Target sequence: MASKKFAIAKQLGGKRVITNKGEEIGRLSDMLIEEKSGKIDALLIEPNRESKLARNLATHDKLAIVPYKSVFAVSDVIVVDESLLA

Starting binder sequence: SNVVEGELEREPDGTWRIRIRSTKRGDIDYRAPAGISSEDLLEKFVFLLLLKMPVTRAQIPAVADEIVEVFRRAGVEVSEDAAIAALRRLVQ

In silico complex, binder last:
């Protein structure tokens, strides 16, 4: 497993994360970055407690893990493909 | 109104520094490892830029030109097509 490290959470702006079906799953809090390559592996979100999808995501230190490959749009919100979430 | 500027610099220790300044949405000041590929650096720059700057599909060519120039000033060659592709992947 590649080494990971966190970005600077406050600077990321807390943008809402919403699925392609309109379900808000949380707010961007941090990122997991592969240390050697600098690639973005995942977004770390503060999960929306009212979202069953968010509650079912794997976590790192209480932040929900959203695979970066699931992101397909960044606008006023971050939109993720629900089919790519665990 | 929101004014956004992006900068890329190679630091003396060989790492990269990405700065995104936004009058309305706050700034990002982030470091990337020295060994990052130009393609990954571009993807990271575009993702961070879009956290602060709304971009429409019509604006992609102009924004891509600015990104290419930012990278060129930092000593990194990226094609306009690569910058457009990176934006198109994330801009609806």

The target is a PRC-barrel domain-containing protein from the DPANN group, and the binder is a 92-residue miniprotein. The target's site includes the strand residues Leu28, Met31, Ile33, Leu43 and Val74, the helical Tyr68, and loops around Gln11 to Lys15 and Glu35 to Ile40. The binder meets it with its first and third helices, its third strand and several loops.

All structures and outcomes here are computed, and no experiment supports them. Each variant is made from, and compared with, the template: the best design so far, initially the starting sequence. Mutations always refer to the binder.

## Positions 33, 40 and 47

What happens when the loop mutation P33V joins D40T and F47L in the first helix?

Result: Predicted affinity decreases. In the template, binder Phe47 lies against target Met31, Ile40, Leu43, Tyr68 and Val74, while binder Pro33 and Asp40 meet target Gly38 and Lys39. The variant cannot be placed reliably. Leucine may fill the hydrophobic patch less well, but the three mutations cannot be separated.

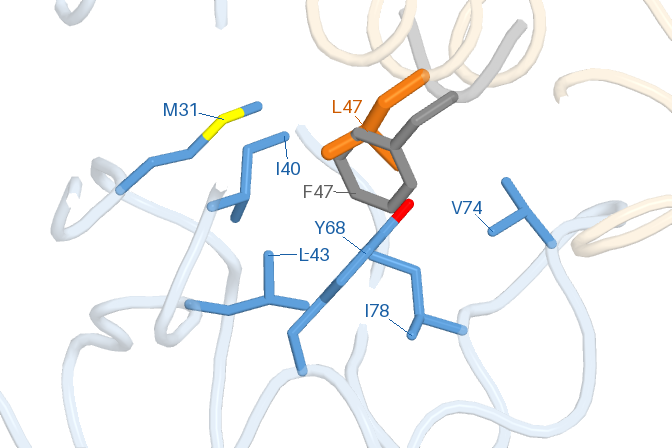
F47L beside target Met31, Ile40, Tyr68 and Val74, with the old side chain gray, the new one orange and target residues blue. The close-ups each come from a single predicted structure, whose polar contacts are dashed; only those that persist from model to model count as bonds in the text.

## A shorter acid at 43

Does E43D, in the first helix, matter?

Result: The mutation is predicted to be neutral. Binder Glu43 hydrogen-bonds to target Tyr68, whereas the shorter aspartate makes no lasting contact. That bond appears dispensable, and the template keeps Glu43.

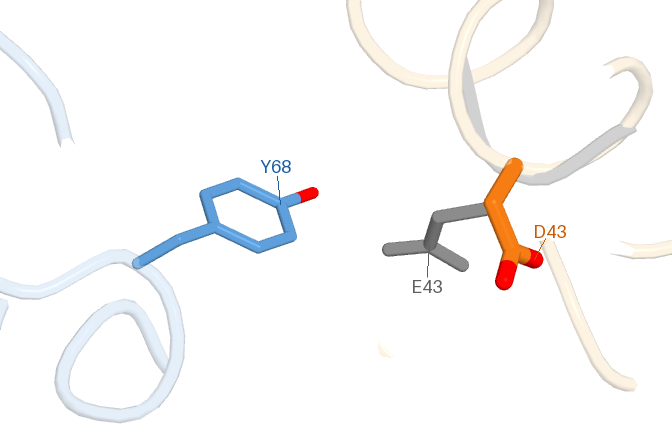
E43D beside target Tyr68.

## The C-terminus

What does trimming the terminal side chain with Q92A do?

Result: Predicted affinity is about the same. Binder Gln92 rests against target Phe72 and Ala73, and alanine only grazes Ala73. This terminal packing seems to contribute little, and the template is unchanged.

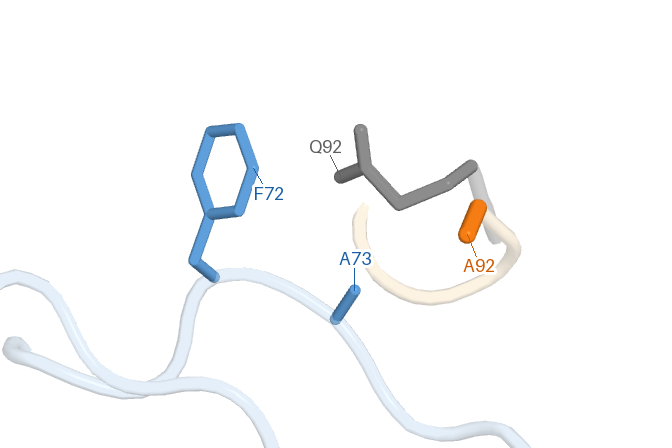
Q92A beside target Phe72 and Ala73.

## Positions 25, 28 and 90

How do R25W in a loop, I28Y in the third strand and L90V in the third helix fare together?

Result: The variant ranks worse, and its placement is uncertain. Binder Arg25 sits near the like-charged target Lys15, and binder Ile28 brushes target Gln11. Binder Leu90 both packs against target Val74 and shares a backbone hydrogen bond with it. Any relief of charge repulsion may be outweighed by the added aromatic bulk or by valine's poor fit in a helix.

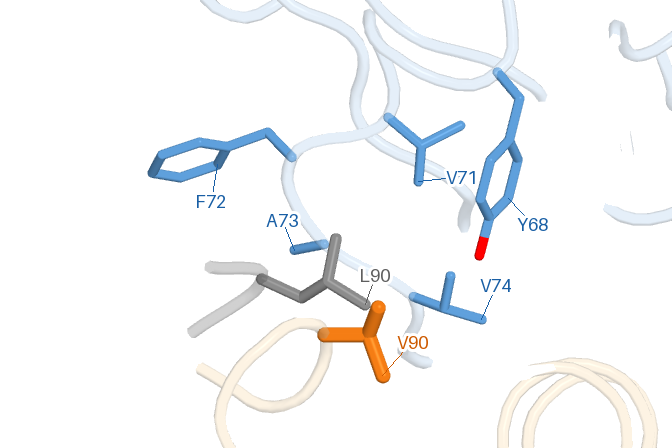
L90V near target Phe72, Ala73 and Val74.

## Three hydrophobic positions

What follows from combining F47M, L50Y and L51V in the first helix?

Result: This is a poorer predicted binder. Alongside binder Phe47, Leu50 covers target Val74, and Leu51 meets target Lys15 and Leu28. The replacements are largely hydrophobic, yet no dependable binding arrangement emerges, suggesting that shape matters too.

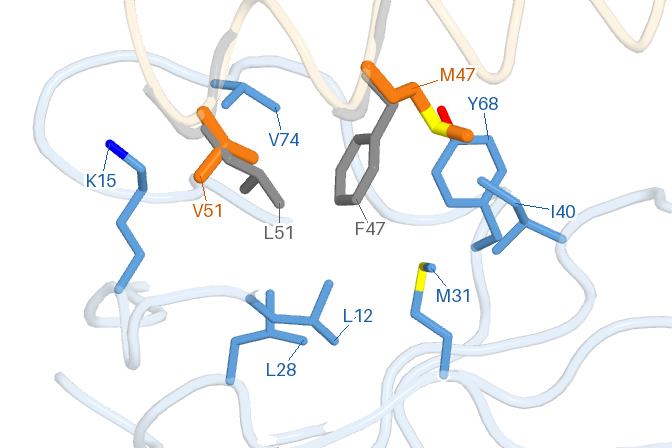
F47M and L51V, laid onto the earlier design's pose, near target Leu28, Met31 and Val74.

## A ring at 51

What about L51F alone?

Result: Predicted affinity is lower. Binder Leu51 fits against target Leu28 and Lys15, whose long side chain offers a nonpolar surface. With phenylalanine the complex is no longer well defined, perhaps because a rigid ring is too large for that space.

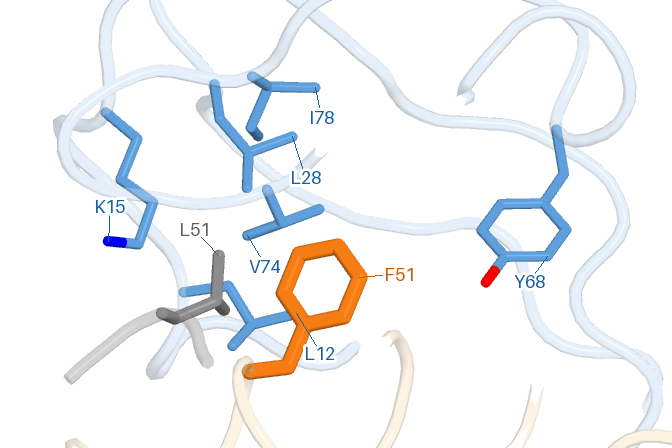
L51F near target Leu12, Lys15 and Leu28.

## Branching at 47

How does F47I fare on its own?

Result: The mutation is predicted to be deleterious, and the binder has no convincing position on the target. Isoleucine is smaller and branches close to the backbone, so it probably cannot span the patch from target Met31 to Val74 as phenylalanine does.

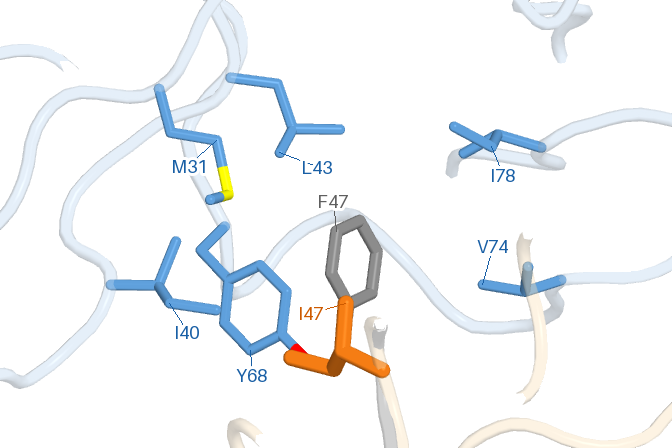
F47I, laid onto the earlier design's pose, near target Met31, Ile40, Tyr68 and Val74.

## Positions 43, 47 and 51

What is the effect of E43R, F47G and L51A together?

Result: Predicted affinity falls. Glycine and alanine strip away the side chains that cover target Met31, Ile40 and Leu28, while arginine reverses the charge beside target Tyr68. The docking becomes unreliable, plausibly through lost hydrophobic packing.

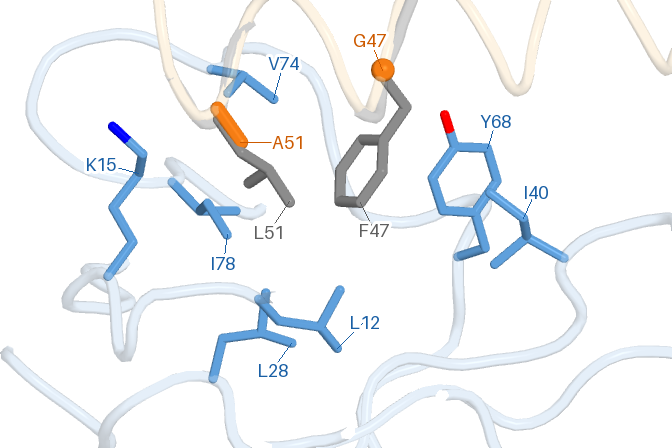
F47G and L51A, laid onto the earlier design's pose, near target Leu28, Ile40 and Val74.

## Positions 33, 43 and 47

Where does the combination P33Y, E43Q and F47S rank?

Result: It ranks worse, again without a trustworthy model of the complex. A small, polar serine is a poor match for the nonpolar target surface under binder Phe47. That would agree with F47I, although the changes facing target Gly38 and Tyr68 may also contribute.

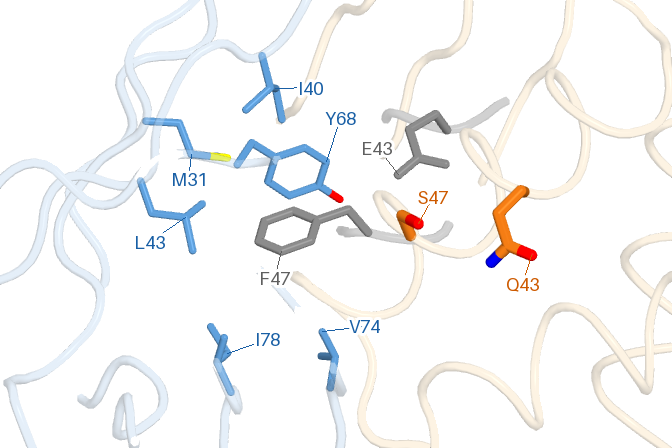
F47S and E43Q near target Met31, Ile40 and Tyr68.

## A charge at 50

What does L50K do in the first helix?

Result: Predicted affinity decreases. Binder Leu50 shields target Val74, and with lysine the binding geometry becomes uncertain. The likely cost is placing a charged group against a hydrophobic side chain.

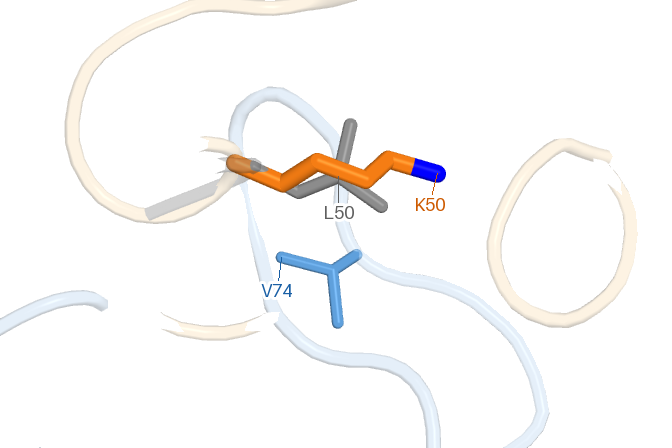
L50K beside target Val74.

## Positions 52, 89 and 92

How do K52W and R89K, in the first and third helices, perform with the terminal Q92F?

Result: The variant is a poorer predicted binder. In the template, binder Lys52 hydrogen-bonds to the backbone of target Gln11, and binder Arg89 and Gln92 lie by target Phe72. The new aromatic rings may crowd these edges, but without a reliable placement the cause stays open.

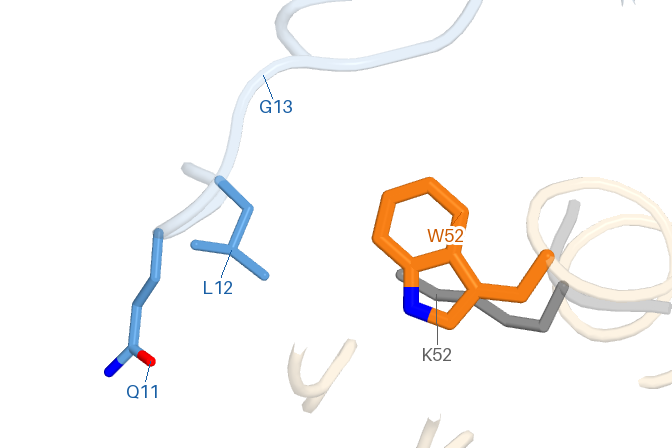
K52W near target Gln11, Leu12 and Gly13.

## Positions 30, 33 and 52

What happens with Y30F in the third strand, P33I in the loop and K52Q in the first helix?

Result: Predicted affinity increases, and this variant becomes the template. Binder Tyr30 touches target Ala7 and Ile33, whereas Phe30 settles against target Ile8, Met31 and Ile33. The binder's new Ile33 reaches target Ser37 as well as Gly38. Binder Gln52 gives up the hydrogen bond to target Gln11, only skimming it and Leu12. Better nonpolar packing may explain the gain, but no single mutation can take the credit.

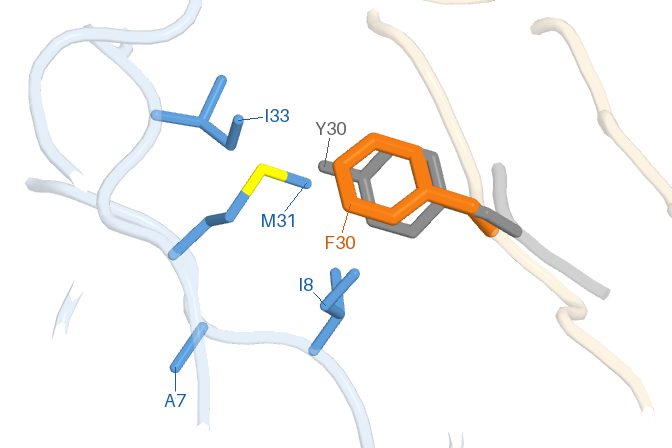
Y30F near target Ala7, Ile8, Met31 and Ile33.

## Positions 26, 33 and 50

How does the new template respond to the loop mutations G26I and I33R, plus L50F?

Result: Predicted affinity is far lower, with no credible binding arrangement. Arginine adds charge where binder Ile33 meets target Ser37 and Gly38, and phenylalanine adds bulk beside target Val74. Binder Gly26 has no steady target contact, but replacing it could strain its loop. Any of these might be responsible.

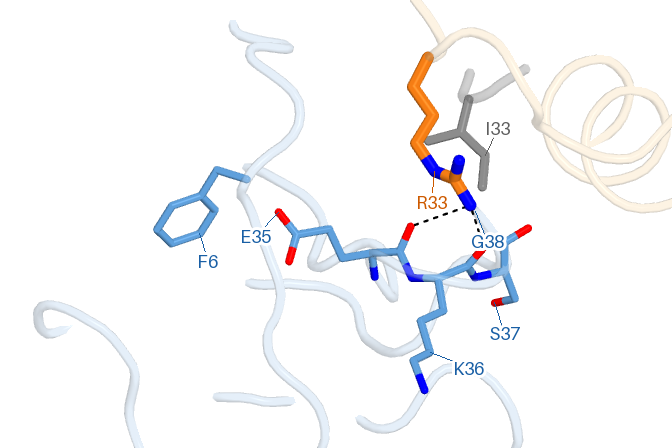
I33R near target Lys36, Ser37 and Gly38.

## Leucine at 44

What does K44L, in the first helix, do by itself?

Result: The variant ranks far better and becomes the template. Binder Lys44 hydrogen-bonds to the backbone of target Gly38, while leucine instead nestles against target Ile40. Extending the hydrophobic face one helical turn from binder Phe47 seems worth much more than the bond, perhaps also because a lysine is costly to bury.

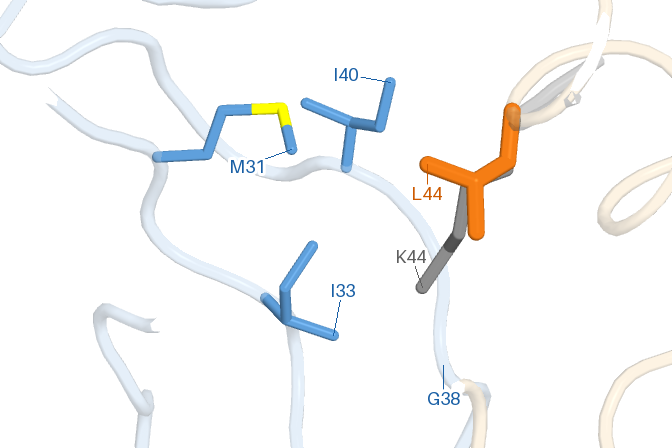
K44L near target Met31, Gly38 and Ile40.

## Positions 44, 47 and 51

What if the reversion L44K accompanies F47L and L51F?

Result: Predicted affinity decreases sharply, and the complex is poorly defined. The variant removes the leucine facing target Ile40 and alters the side chains over target Met31 and Leu28. The loss fits the earlier single mutations at binder positions 44 and 51, though the share due to F47L is unknown.

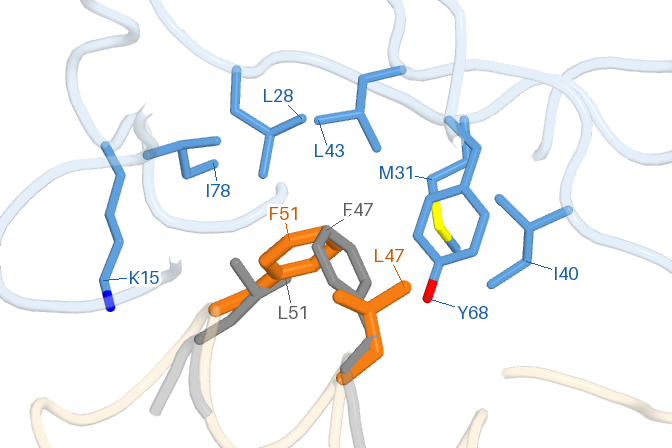
L51F and F47L near target Lys15, Leu28, Met31 and Ile40.

## Tyrosine at 44

How does L44Y compare with leucine?

Result: It is predicted to be strongly deleterious. Tyrosine touches target Ile33, Gly38, Lys39 and Ile40 and hydrogen-bonds to the Gly38 backbone, while binder Asp40 gains a salt bridge to target Lys39. However, binder Phe47 loses contact with target Ile40. The larger ring may disturb the central packing, at a cost the added contacts do not repay.

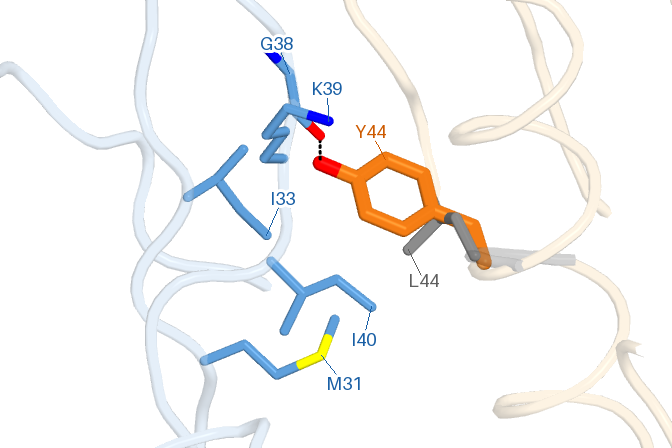
L44Y near target Ile33, Gly38, Lys39 and Ile40.

## Lysine at 25

Does the loop mutation R25K make a difference?

Result: Predicted affinity is essentially unchanged. Either side chain puts a positive charge near target Lys15, so any repulsion presumably persists. The template keeps Arg25.

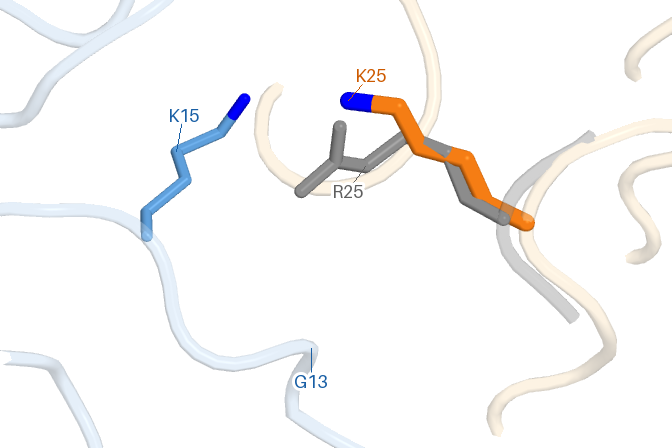
R25K near target Gly13 and Lys15.

## Positions 25, 30 and 33

What happens when R25K is joined by F30W and I33E?

Result: The variant ranks worse. Binder Trp30 keeps target Met31 and Ile33 and adds Ala7 and Leu12. Binder Glu33 trades packing against target Ser37 and Gly38 for a salt bridge to target Lys5. Since R25K alone is predicted to be neutral, the loss probably comes from one or both of the other mutations, despite their new contacts.

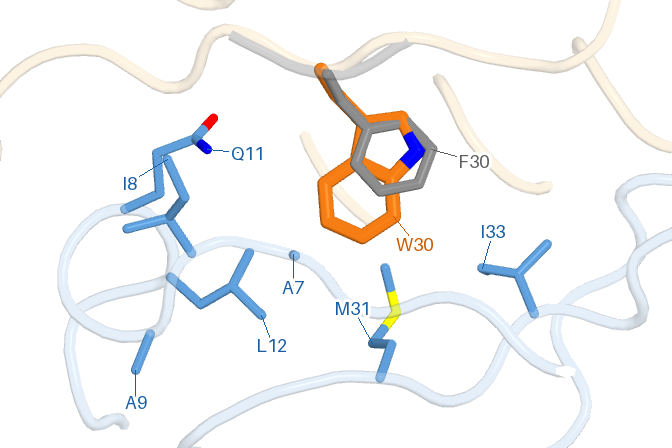
F30W near target Ala7, Leu12, Met31 and Ile33.

## What this target wants

The best design carries Y30F, P33I, K44L and K52Q. It ranks far better than the start, and its interface is predicted with confidence.

Final sequence: SNVVEGELEREPDGTWRIRIRSTKRGDIDFRAIAGISSEDLLELFVFLLLLQMPVTRAQIPAVADEIVEVFRRAGVEVSEDAAIAALRRLVQ

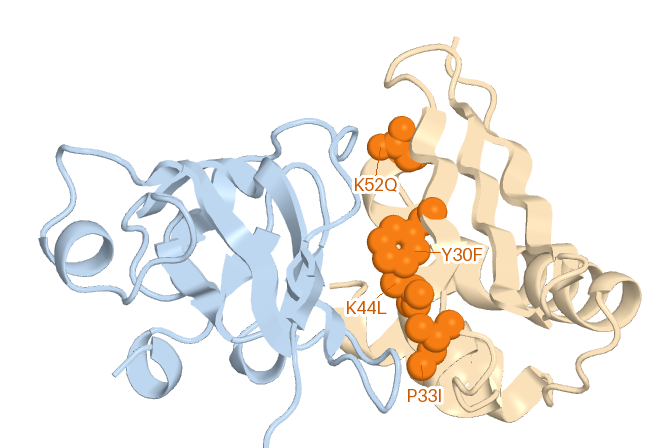
The final complex, with the target pale blue, the binder pale orange and the side chains that differ from the start as orange spheres.

The predictions favor a closely fitted hydrophobic face on the binder's first helix. Phe47 covers target Met31, Ile40, Leu43, Tyr68 and Val74, flanked by leucines at 44 against target Ile40, at 50 against Val74, and at 51 against Lys15 and Leu28. Binder Phe30 and Ile33 extend the nonpolar surface, though their benefit appears only jointly with Gln52. Binder Leu90 retains its packing and backbone bond with target Val74, but is never tested alone.

Binder positions 25, 43 and 92 tolerate the modest single changes tried. The predictions argue against shrinking Phe47, placing lysine at 44 or 50, and substituting tyrosine at 44 or phenylalanine at 51. On this surface, they favor nonpolar side chains of matching size over extra bulk or additional polar bonds.